The target is the sensor domain of a LacI/GalR-like transcriptional regulator from Pseudomonadota. The site spans parts of two helices and their neighboring loops, and the binder is a 126-residue nanobody. Every structure here, and every gain, loss or lack of effect, is a computational estimate rather than a measurement.

Target sequence: MPLAFTTSLHLAILGELLAQDPAIRAITCSADQLAQGVVVEALARGLRVPDDIAVCGFGNAEFSAHTVPSLTTVNVDGAAIGRLAGEMILARCRGETVPERIVDVGFEVVQRKSA

Starting nanobody: EVQLLESGGGLVQAGDSLRLSCAASGRTFDIIEMGWFRQAPGKEREFVAAIILEDGSLYYADSVKGRFTISRDNAKNTVYLQMNSLKPEDTAIYYCAARPRRRRRKRSPDEPSAYWGQGTQVTVSS

Backbone model:
């Protein structure tokens, strides 16, 4: 069962991280699903979130508002990303130059209870 | 404030055992993790072993697994590092560290994220 095996290995990493650096007080995750796993593991170990370890996710997934604690995360405007990408594709089809390959679409920190 | 005092270091021969102690004093009811780190001359401080006091979980660096054991005294905020089968490569100053529980608001801007002891020298001769 490779998926279950991998999931268990991912959760076990929190304990090693905390052990190896006694000064760590916050963990940022590249996705809300990872952040939720870190929160669950921290609570299972008797740690308080955010008081002992703060956790921040990324993506503002629908579930992130409804967990306990609710997840602090980062929202990126997916509609704006899709609209911009579509405009770039259409410009290429019309033979126009696309001037920027890296566009800052902005982000918003969604403050909740996990951080 | 938390104060950490290491003891038990000394000069031994390869293959010998030593037991280090770290006694925590002060506001010790707020400590959630204790551990040992070491620093050899010319090297960076490295992790050796830790215990999460809330659930008793133990962690070890790969270089010491099977030879070193971290433990605690339930009646006191004291942790031990039993070091067996010592090697010259274990020569270092050994530091105790503690992670305090973070309060909802900090008591002082000077309060550290972790407390450190002053260290105890362990020297292992060939």
């Amino acid at each position: 069962m490779p998926l279950a095996f991998t999931t268990s290995l991912h959760l076990a990493i929190l304990g090693e991280l905390l052990a190896q650096d006694p000064a760590i007080r916050a963990i940022t995750c590249s996705a809300d699903q990872l952040a939720q796993g870190v929160v669950v593991e921290a609570l299972a170990r008797g740690l308080r979130v955010p008081d002992d370890i703060a956790v921040c996710g990324f993506g503002n997934a629908e579930f992130s508002a409804h967990t306990v604690p609710s997840l602090t995360t980062v929202n990126v405007d997916g509609a704006a990303i899709g609209r911009l990408a579509g405009e770039m594709i259409l410009a290429r089809c019309r033979g126009e130059t696309v001037p920027e390959r890296i566009v800052d679409v902005g982000f918003e920190v969604v403050q909740r209870k996990s951080a | 404030e938390v104060q950490l005092l290491e003891s038990g270091g000394g000069l031994v021969q390869a293959g010998d055992s030593l037991r280090l102690s770290c006694a925590a004093s002060g506001r010790t009811f707020d400590i959630i993790e204790m551990g040992w780190f070491r620093q050899a001359p010319g090297k960076e401080r490295e992790f050796v072993a830790a215990i999460i006091l809330e659930d008793g979980s133990l962690y070890y660096a790969d270089s010491v697994k099977g030879r070193f054991t971290i433990s605690r005294d339930n009646a006191k905020n004291t942790v031990y590092l039993q070091m067996n089968s010592l090697k010259p490569e274990d020569t270092a100053i050994y530091y105790c560290a503690a992670r305090p529980r973070r309060r909802r608001r900090k008591r002082s801007p000077d309060e550290p994220s972790a407390y450190w002891g002053q260290g105890t020298q362990v020297t292992v001769s060939s």

Numbering is sequential along each chain and follows no antibody scheme. One part of the target's site runs from Leu14 to Arg25, and the other, rich in charges, from Ala44 to Ile53. The nanobody meets them with all three CDR loops and with framework residues Phe37, Phe47 and Trp116. Each candidate is compared with its parent, the best design up to that point.

## Candidate 1: I52Y/E54N

Both changes are in CDR2, where Ile52 has no steady contact and Glu54 rests against the target's Gly46. Predicted binding under I52Y/E54N is improved, and this becomes the parent.

Tyr52 now lies against the target's Arg45, while Asn54 only grazes Arg45 and Gly46. The backbone of the binder's Arg102 also gains a hydrogen bond to the target's Arg48. Aromatic rings sit well against arginine, but either change could be responsible.

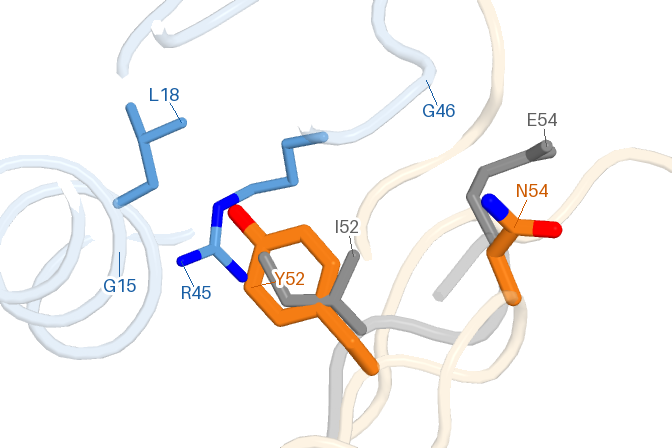
I52Y/E54N near the target's Gly15, Leu18, Arg45 and Gly46, with old side chains gray, new ones orange and target residues blue. These views use one predicted model apiece and draw its polar contacts as dashes; some don't hold up in repeat predictions, and the text doesn't count them.

## Candidate 2: R99I

Arg99 in CDR3 hydrogen-bonds to the target's backbone at Leu18, Asp21, Pro22 and Ile24, and leans on Leu18 and Pro22, though it sits near the like-charged Arg25. What R99I does is sharply reduce predicted binding, so the parent stays.

The variant cannot be placed reliably on the target. Isoleucine has no side-chain hydrogen-bond donors, and losing those bonds probably outweighs any relief from repulsion.

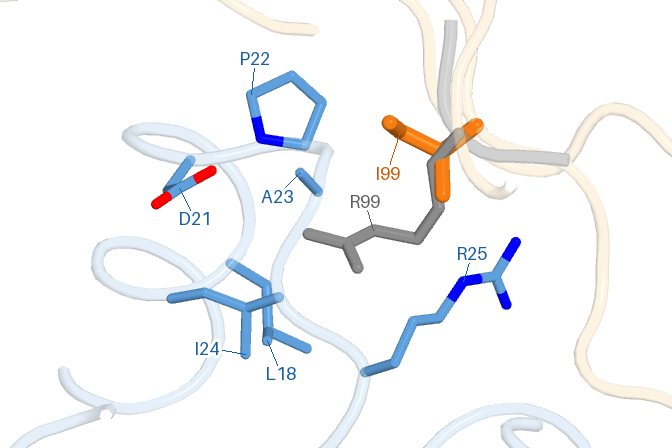
R99I laid onto the parent's pose, beside the target's Leu18 and Asp21 through Arg25.

## Candidate 3: Y52L/S57G

In CDR2, Tyr52 lies against the target's Arg45, and Ser57 just brushes it. The Y52L/S57G variant is predicted to bind about as well, and the parent is kept.

Leu52 only skims the target's Gly15 and Arg45, and Gly57 has no steady contact. The binder's Ile32 and Arg102 lose contacts, while its Asn54 gains a hydrogen bond to the target's Gly46 backbone. These shifts may cancel, and the ring at 52 appears dispensable here.

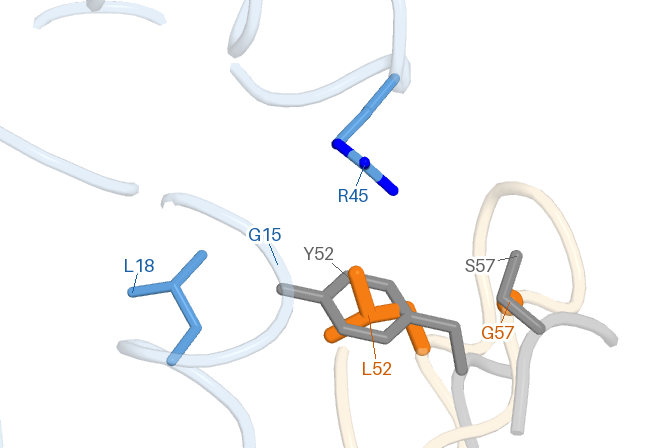
Y52L/S57G with the target's Gly15, Leu18 and Arg45.

## Candidate 4: S113Y

Ser113 in CDR3 nestles against the target's Ala23, and its backbone hydrogen-bonds to the target's Arg25. S113Y is flagged for a large predicted loss of affinity and is set aside.

No dependable pose emerges. Tyrosine could in principle make the same backbone bond, so the likelier problem is a ring too bulky for the space.

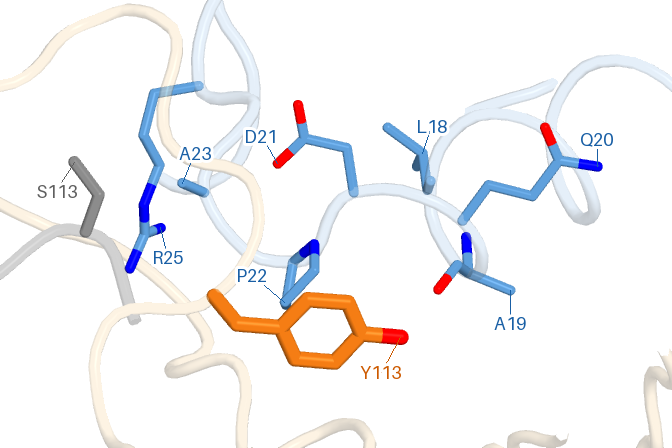
S113Y laid onto the parent's pose, beside the target's Leu18 through Ala23 and Arg25.

## Candidate 5: R99K

This change keeps the positive charge where Arg99 bonds to the target's backbone around Pro22. Predicted binding under R99K is severely impaired, and the parent stands.

The model finds no convincing placement. Charge alone seems insufficient: arginine's broad, flat guanidinium group can reach several backbone oxygens at once, an arrangement that lysine's single amino group struggles to copy.

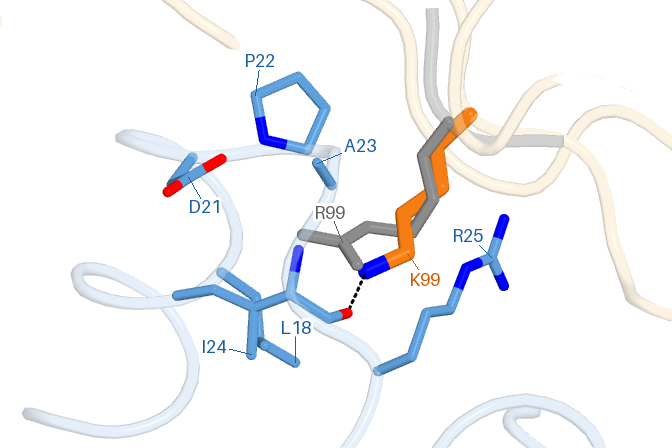
R99K with the target's Leu18 and Asp21 through Arg25.

## Candidate 6: R101K

Arg101 in CDR3 forms a salt bridge with the target's Asp52 and lies against the target's Arg48 despite their like charges. The effect of R101K is to cut predicted binding steeply, so it is dropped.

The complex has no trustworthy pose. Lysine can also form salt bridges, which suggests that arginine's shape or reach matters here.

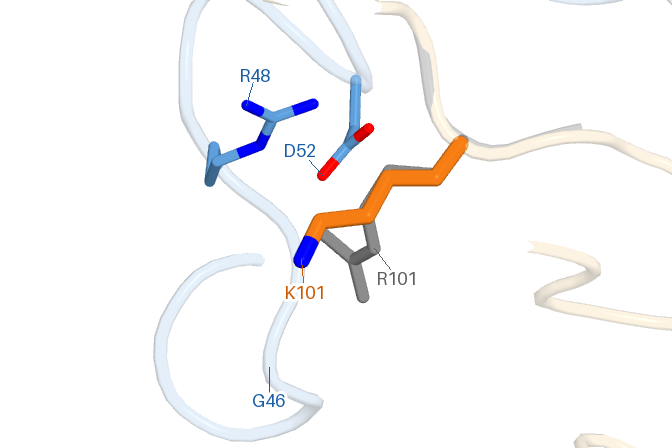
R101K with the target's Gly46, Arg48 and Asp52.

## Candidate 7: Y59D/R102N

Tyr59 in CDR2 covers the target's Gly15, Glu16 and Ala19 and hydrogen-bonds to its Arg45. Arg102 in CDR3 touches the target's Arg25 and Asp51, and bonds through its own backbone to Arg48 and Asp52. The Y59D/R102N variant is predicted to bind far worse and is not kept.

Its position on the target is uncertain. Aspartate removes the ring and could bring negative charge near the target's Glu16, but R102N may share the blame.

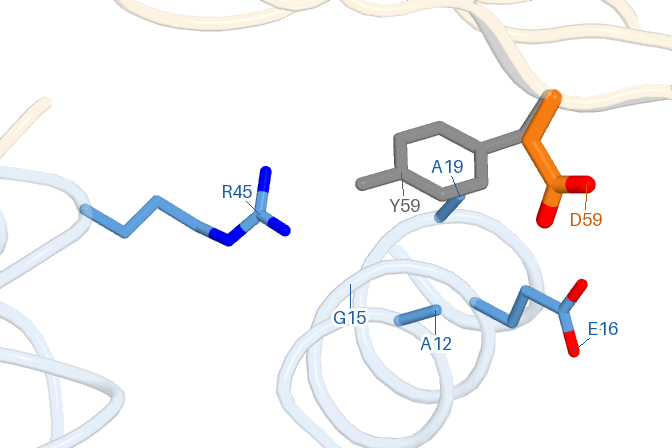
Y59D laid onto the parent's pose, near the target's Ala12, Gly15, Glu16, Ala19 and Arg45.

## Candidate 8: Y59K/S113Y

These changes replace Tyr59, on the target's helix around Glu16, and Ser113, beside the target's Ala23. Y59K/S113Y is flagged for a major predicted affinity loss, leaving the parent in place.

Again there is no reliable pose. S113Y does this by itself, so we learn little about lysine at 59.

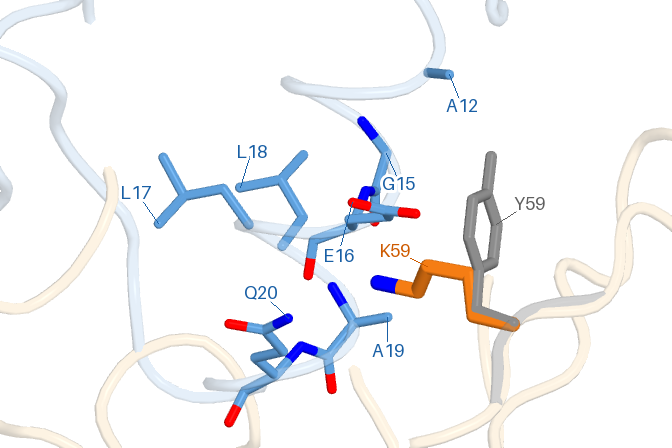
Y59K laid onto the parent's pose, near the target's Ala12 and Gly15 through Gln20.

## Candidate 9: A50I/S113W

Ala50 in CDR2 touches the target's Ala19, and Ser113 touches its Ala23. Predicted binding under A50I/S113W is greatly impaired, and neither change is kept.

The model cannot settle on a complex. Both changes add bulk at close contacts. Crowding by tryptophan would match the S113Y result, though the effect of A50I cannot be separated out.

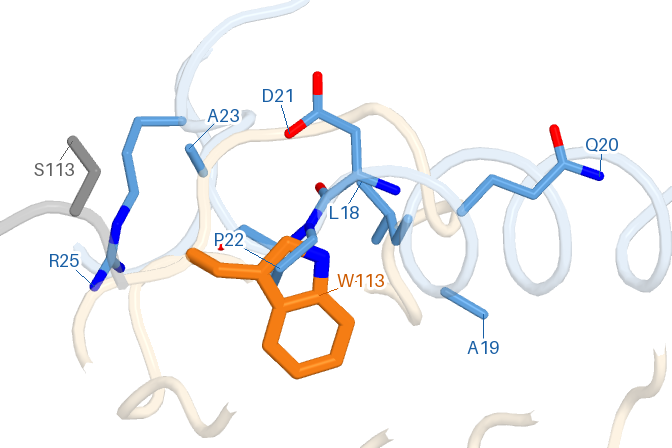
S113W laid onto the parent's pose, beside the target's Leu18 through Ala23 and Arg25.

## Candidate 10: D55V

Asp55 in CDR2 makes only glancing contact with the target's Arg45. What D55V does is strongly reduce predicted binding, so the parent remains.

Val55 actually sits more fully against Arg45, so the contacts do not explain the loss. Aspartate may offer longer-range attraction to that arginine, or help shape the CDR2 turn.

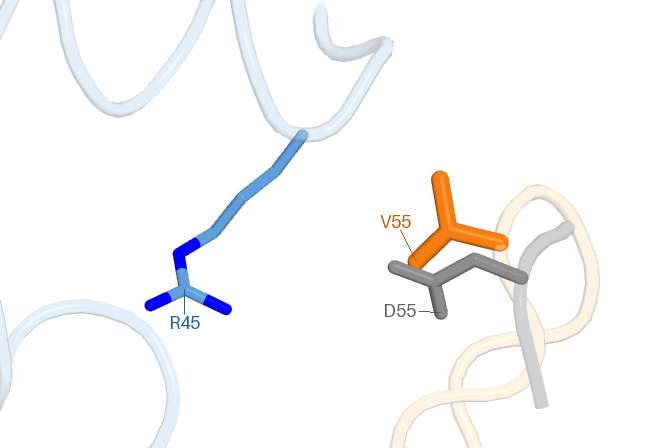
D55V beside the target's Arg45.

## Candidate 11: E33L

Glu33 in CDR1 lightly brushes the target's Leu18, Ala19 and Pro22. The E33L variant is predicted to bind better and becomes the parent.

Leu33 settles against the target's Leu18. The binder's Arg99 lets go of Leu18 and gains a hydrogen bond to the backbone of the target's Asp52. The binder's Ser113 gains contact with the target's Arg25, while Ile32 leaves Asp52. The likely benefit is that a hydrophobic side chain suits this nonpolar patch, where a charged one is costly to bury.

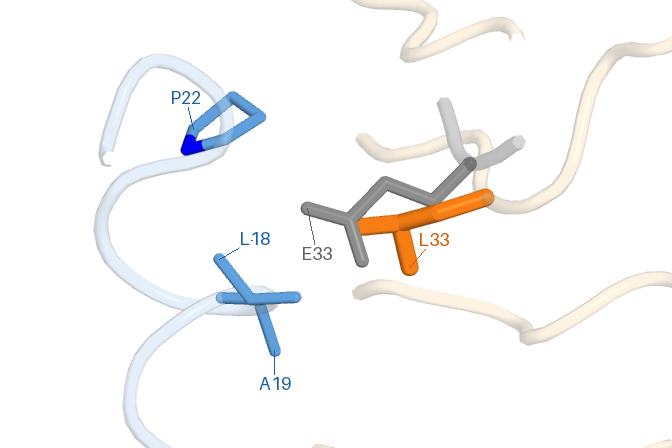
E33L with the target's Leu18, Ala19 and Pro22.

## Candidate 12: I32V/Y59N

Ile32 in CDR1 touches the target's Leu47, while Tyr59 spans its Gly15, Glu16 and Ala19 and bonds to Arg45. I32V/Y59N is flagged for a large predicted drop in affinity and is discarded.

Val32 retains the Leu47 contact. Asn59 still meets the target's Glu16 and Ala19 but loses Gly15 and the bond to Arg45. That makes Y59N the likelier cause, although it is not isolated.

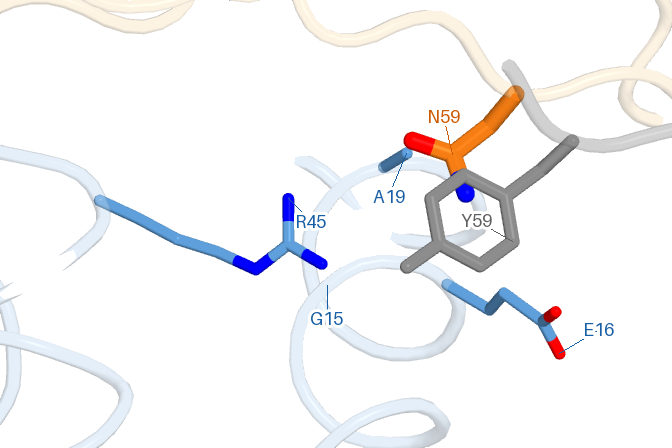
Y59N with the target's Gly15, Glu16, Ala19 and Arg45.

## Candidate 13: R99K/R101E

In this parent, Arg99 bonds to the target's backbone at Pro22, Ile24 and Asp52. Arg101 bonds to the target's Gly46 backbone, lies against Arg48 and forms a salt bridge with Asp52. Predicted binding under R99K/R101E is impaired, so the parent is retained.

Lys99 keeps the bonds to Pro22 and Ile24 but misses Asp52, and Glu101 puts negative charge beside that same target aspartate. Both plausibly hurt. The loss is milder than for R99K alone, but the parents differ, so we cannot call this a rescue.

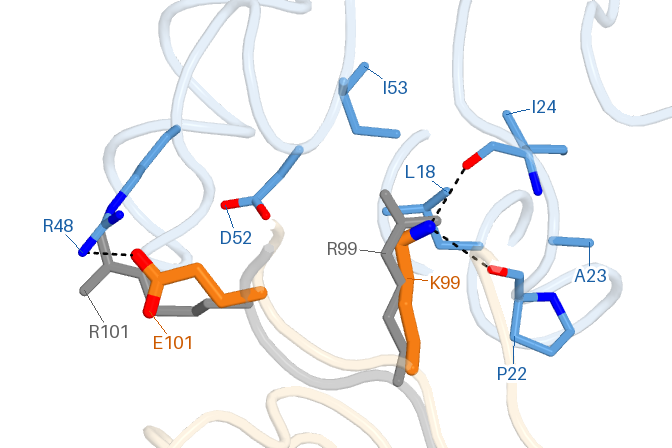
R99K/R101E with the target's Leu18, Pro22, Ala23, Ile24, Arg48, Asp52 and Ile53.

## Candidate 14: L53W/R104E

Leu53 in CDR2 has no steady contact, and Arg104 in CDR3 sits near the target's like-charged Arg48. What L53W/R104E does is leave predicted binding about as it was, and the parent stays.

Trp53 also makes no lasting contact. Glu104 forms a salt bridge with the target's Arg48 but approaches its Asp51, so attraction and repulsion may offset each other.

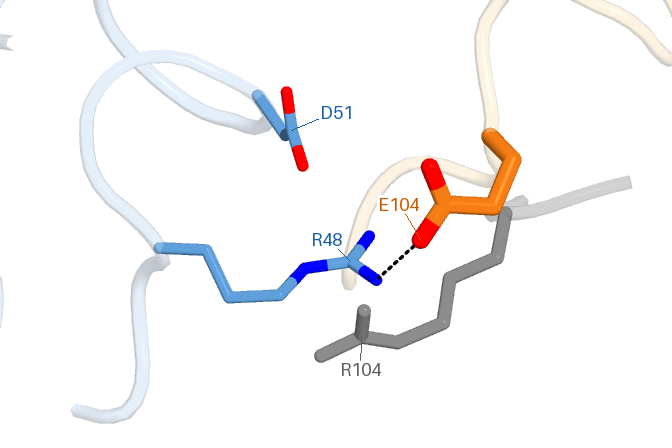
R104E with the target's Arg48 and Asp51.

## Candidate 15: R104E/K106G

Arg104, near the target's Arg48, is now replaced along with Lys106, a CDR3 residue with no steady contact. The R104E/K106G variant is expected to bind about equally well and is not adopted.

Glu104 again pairs with Arg48, and Gly106 remains out of contact, but the binder's Arg101 loses its salt bridge to the target's Asp52. Taking both Glu104 candidates together, the new bridge seems to bring little net benefit.

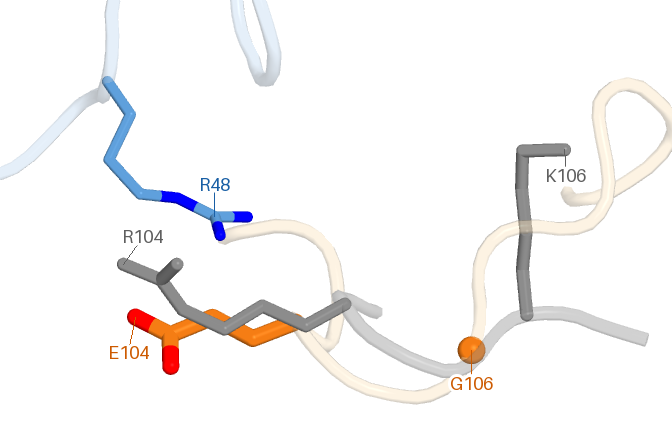
R104E/K106G with the target's Arg48.

## Candidate 16: F29S/R103S

Phe29 in CDR1 has no steady contact, and Arg103 in CDR3 only grazes the target's Arg48. F29S/R103S is flagged for a predicted affinity gain and becomes the parent.

Neither serine holds a contact, so the effect looks indirect. The binder's Arg107 gains a salt bridge with the target's Asp51, and Ile32 meets the target's Gly46. The binder's Arg101 is no longer close to Arg48 and loses its bridge to Asp52, while Asn54 loses a bond to the target's Arg45 backbone. Less positive charge may let CDR3 settle better, but F29S could also contribute.

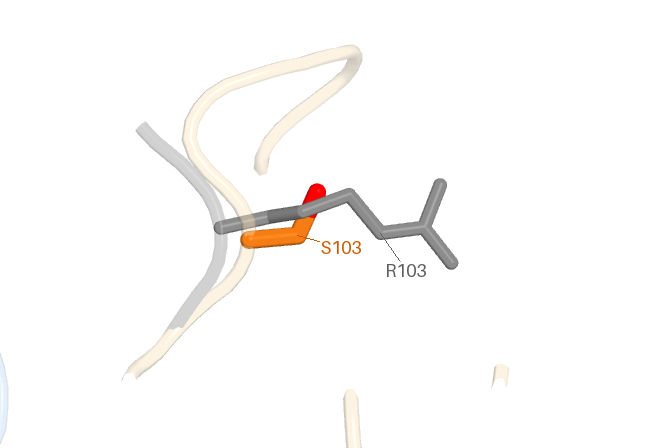
R103S, with no target residue close enough to be drawn.

## Candidate 17: Y52F

The binder's Tyr52 now lies against the target's Gly15 and Arg45 and hydrogen-bonds to the Gly15 backbone. Predicted binding under Y52F is preserved, and the parent keeps its tyrosine.

Phe52 lacks that bond but retains both contacts and adds the target's Leu18, while neighboring binder residues trade contacts. The hydroxyl seems optional, in keeping with the earlier tolerance of leucine.

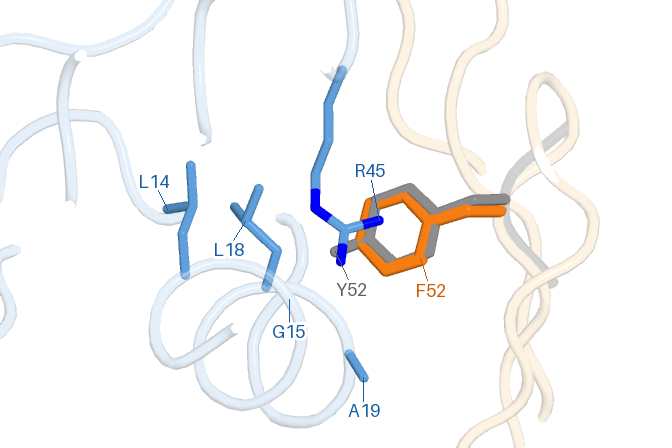
Y52F with the target's Leu14, Gly15, Leu18, Ala19 and Arg45.

## Candidate 18: Y59S

Tyr59 still covers the target's Gly15, Glu16 and Ala19 and bonds to Arg45. The effect of Y59S is to reduce predicted binding drastically, so the parent stands.

Ser59 only skims Glu16 and Ala19 and misses Arg45. Elsewhere, the binder's Leu33 loses the target's Leu18, and Arg107 loses its bridge to Asp51. This single change suggests that a hydroxyl is not enough without the ring's surface and reach.

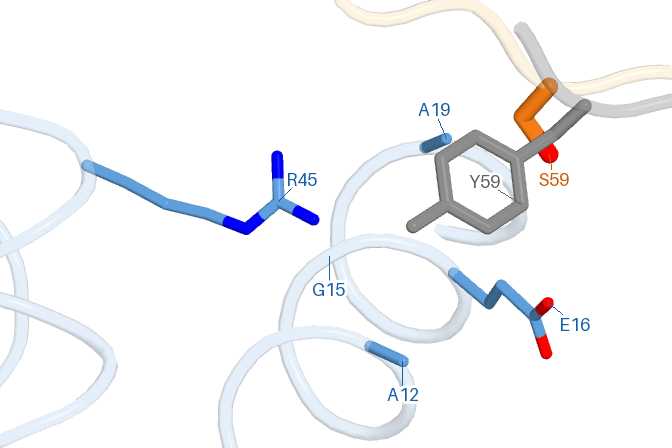
Y59S with the target's Ala12, Gly15, Glu16, Ala19 and Arg45.

## What the target wants

The best design is candidate 16, carrying F29S/E33L/I52Y/E54N/R103S. It is predicted to bind far better than the start, with moderate confidence in the modelled interface.

Final nanobody: EVQLLESGGGLVQAGDSLRLSCAASGRTSDIILMGWFRQAPGKEREFVAAIYLNDGSLYYADSVKGRFTISRDNAKNTVYLQMNSLKPEDTAIYYCAARPRRSRRKRSPDEPSAYWGQGTQVTVSS

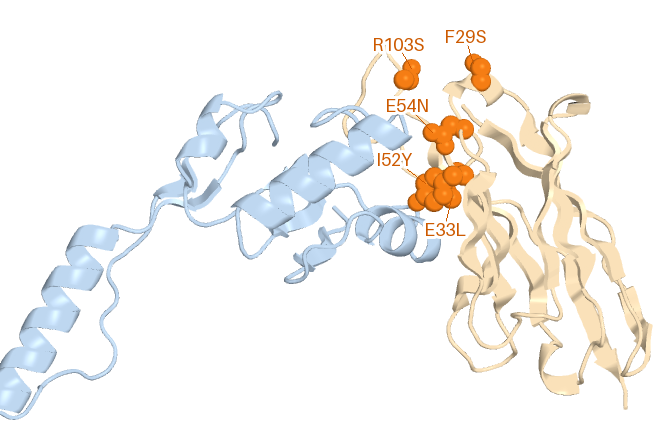
The final complex, with the target pale blue, the binder pale orange and side chains that differ from the start as orange spheres.

The predictions favor a nonpolar surface over the target's Leu18, Ala19 and Pro22. The binder's Leu33 serves better there than glutamate, alongside Ala50, Ala114 and the untested framework aromatics Phe37, Phe47 and Trp116. They also favor tyrosine at binder position 59, covering the target's helix and reaching Arg45, and arginine at 99, bonding to the target's backbone. Arginine is preferred at 101, although its salt bridge appears dispensable, and small serine at 113.

Position 52 is more forgiving, accepting tyrosine, phenylalanine or, alongside S57G, leucine. Around the target's Arg48, Asp51 and Asp52, charges are mixed: glutamate at binder position 104 brings no clear gain, while serine at 103 is favored together with serine at 29.

The predictions argue against lysine as a stand-in for Arg99 or Arg101, bulky rings at 113, small side chains at 59, and valine in place of Asp55, however minor that residue's contact looks.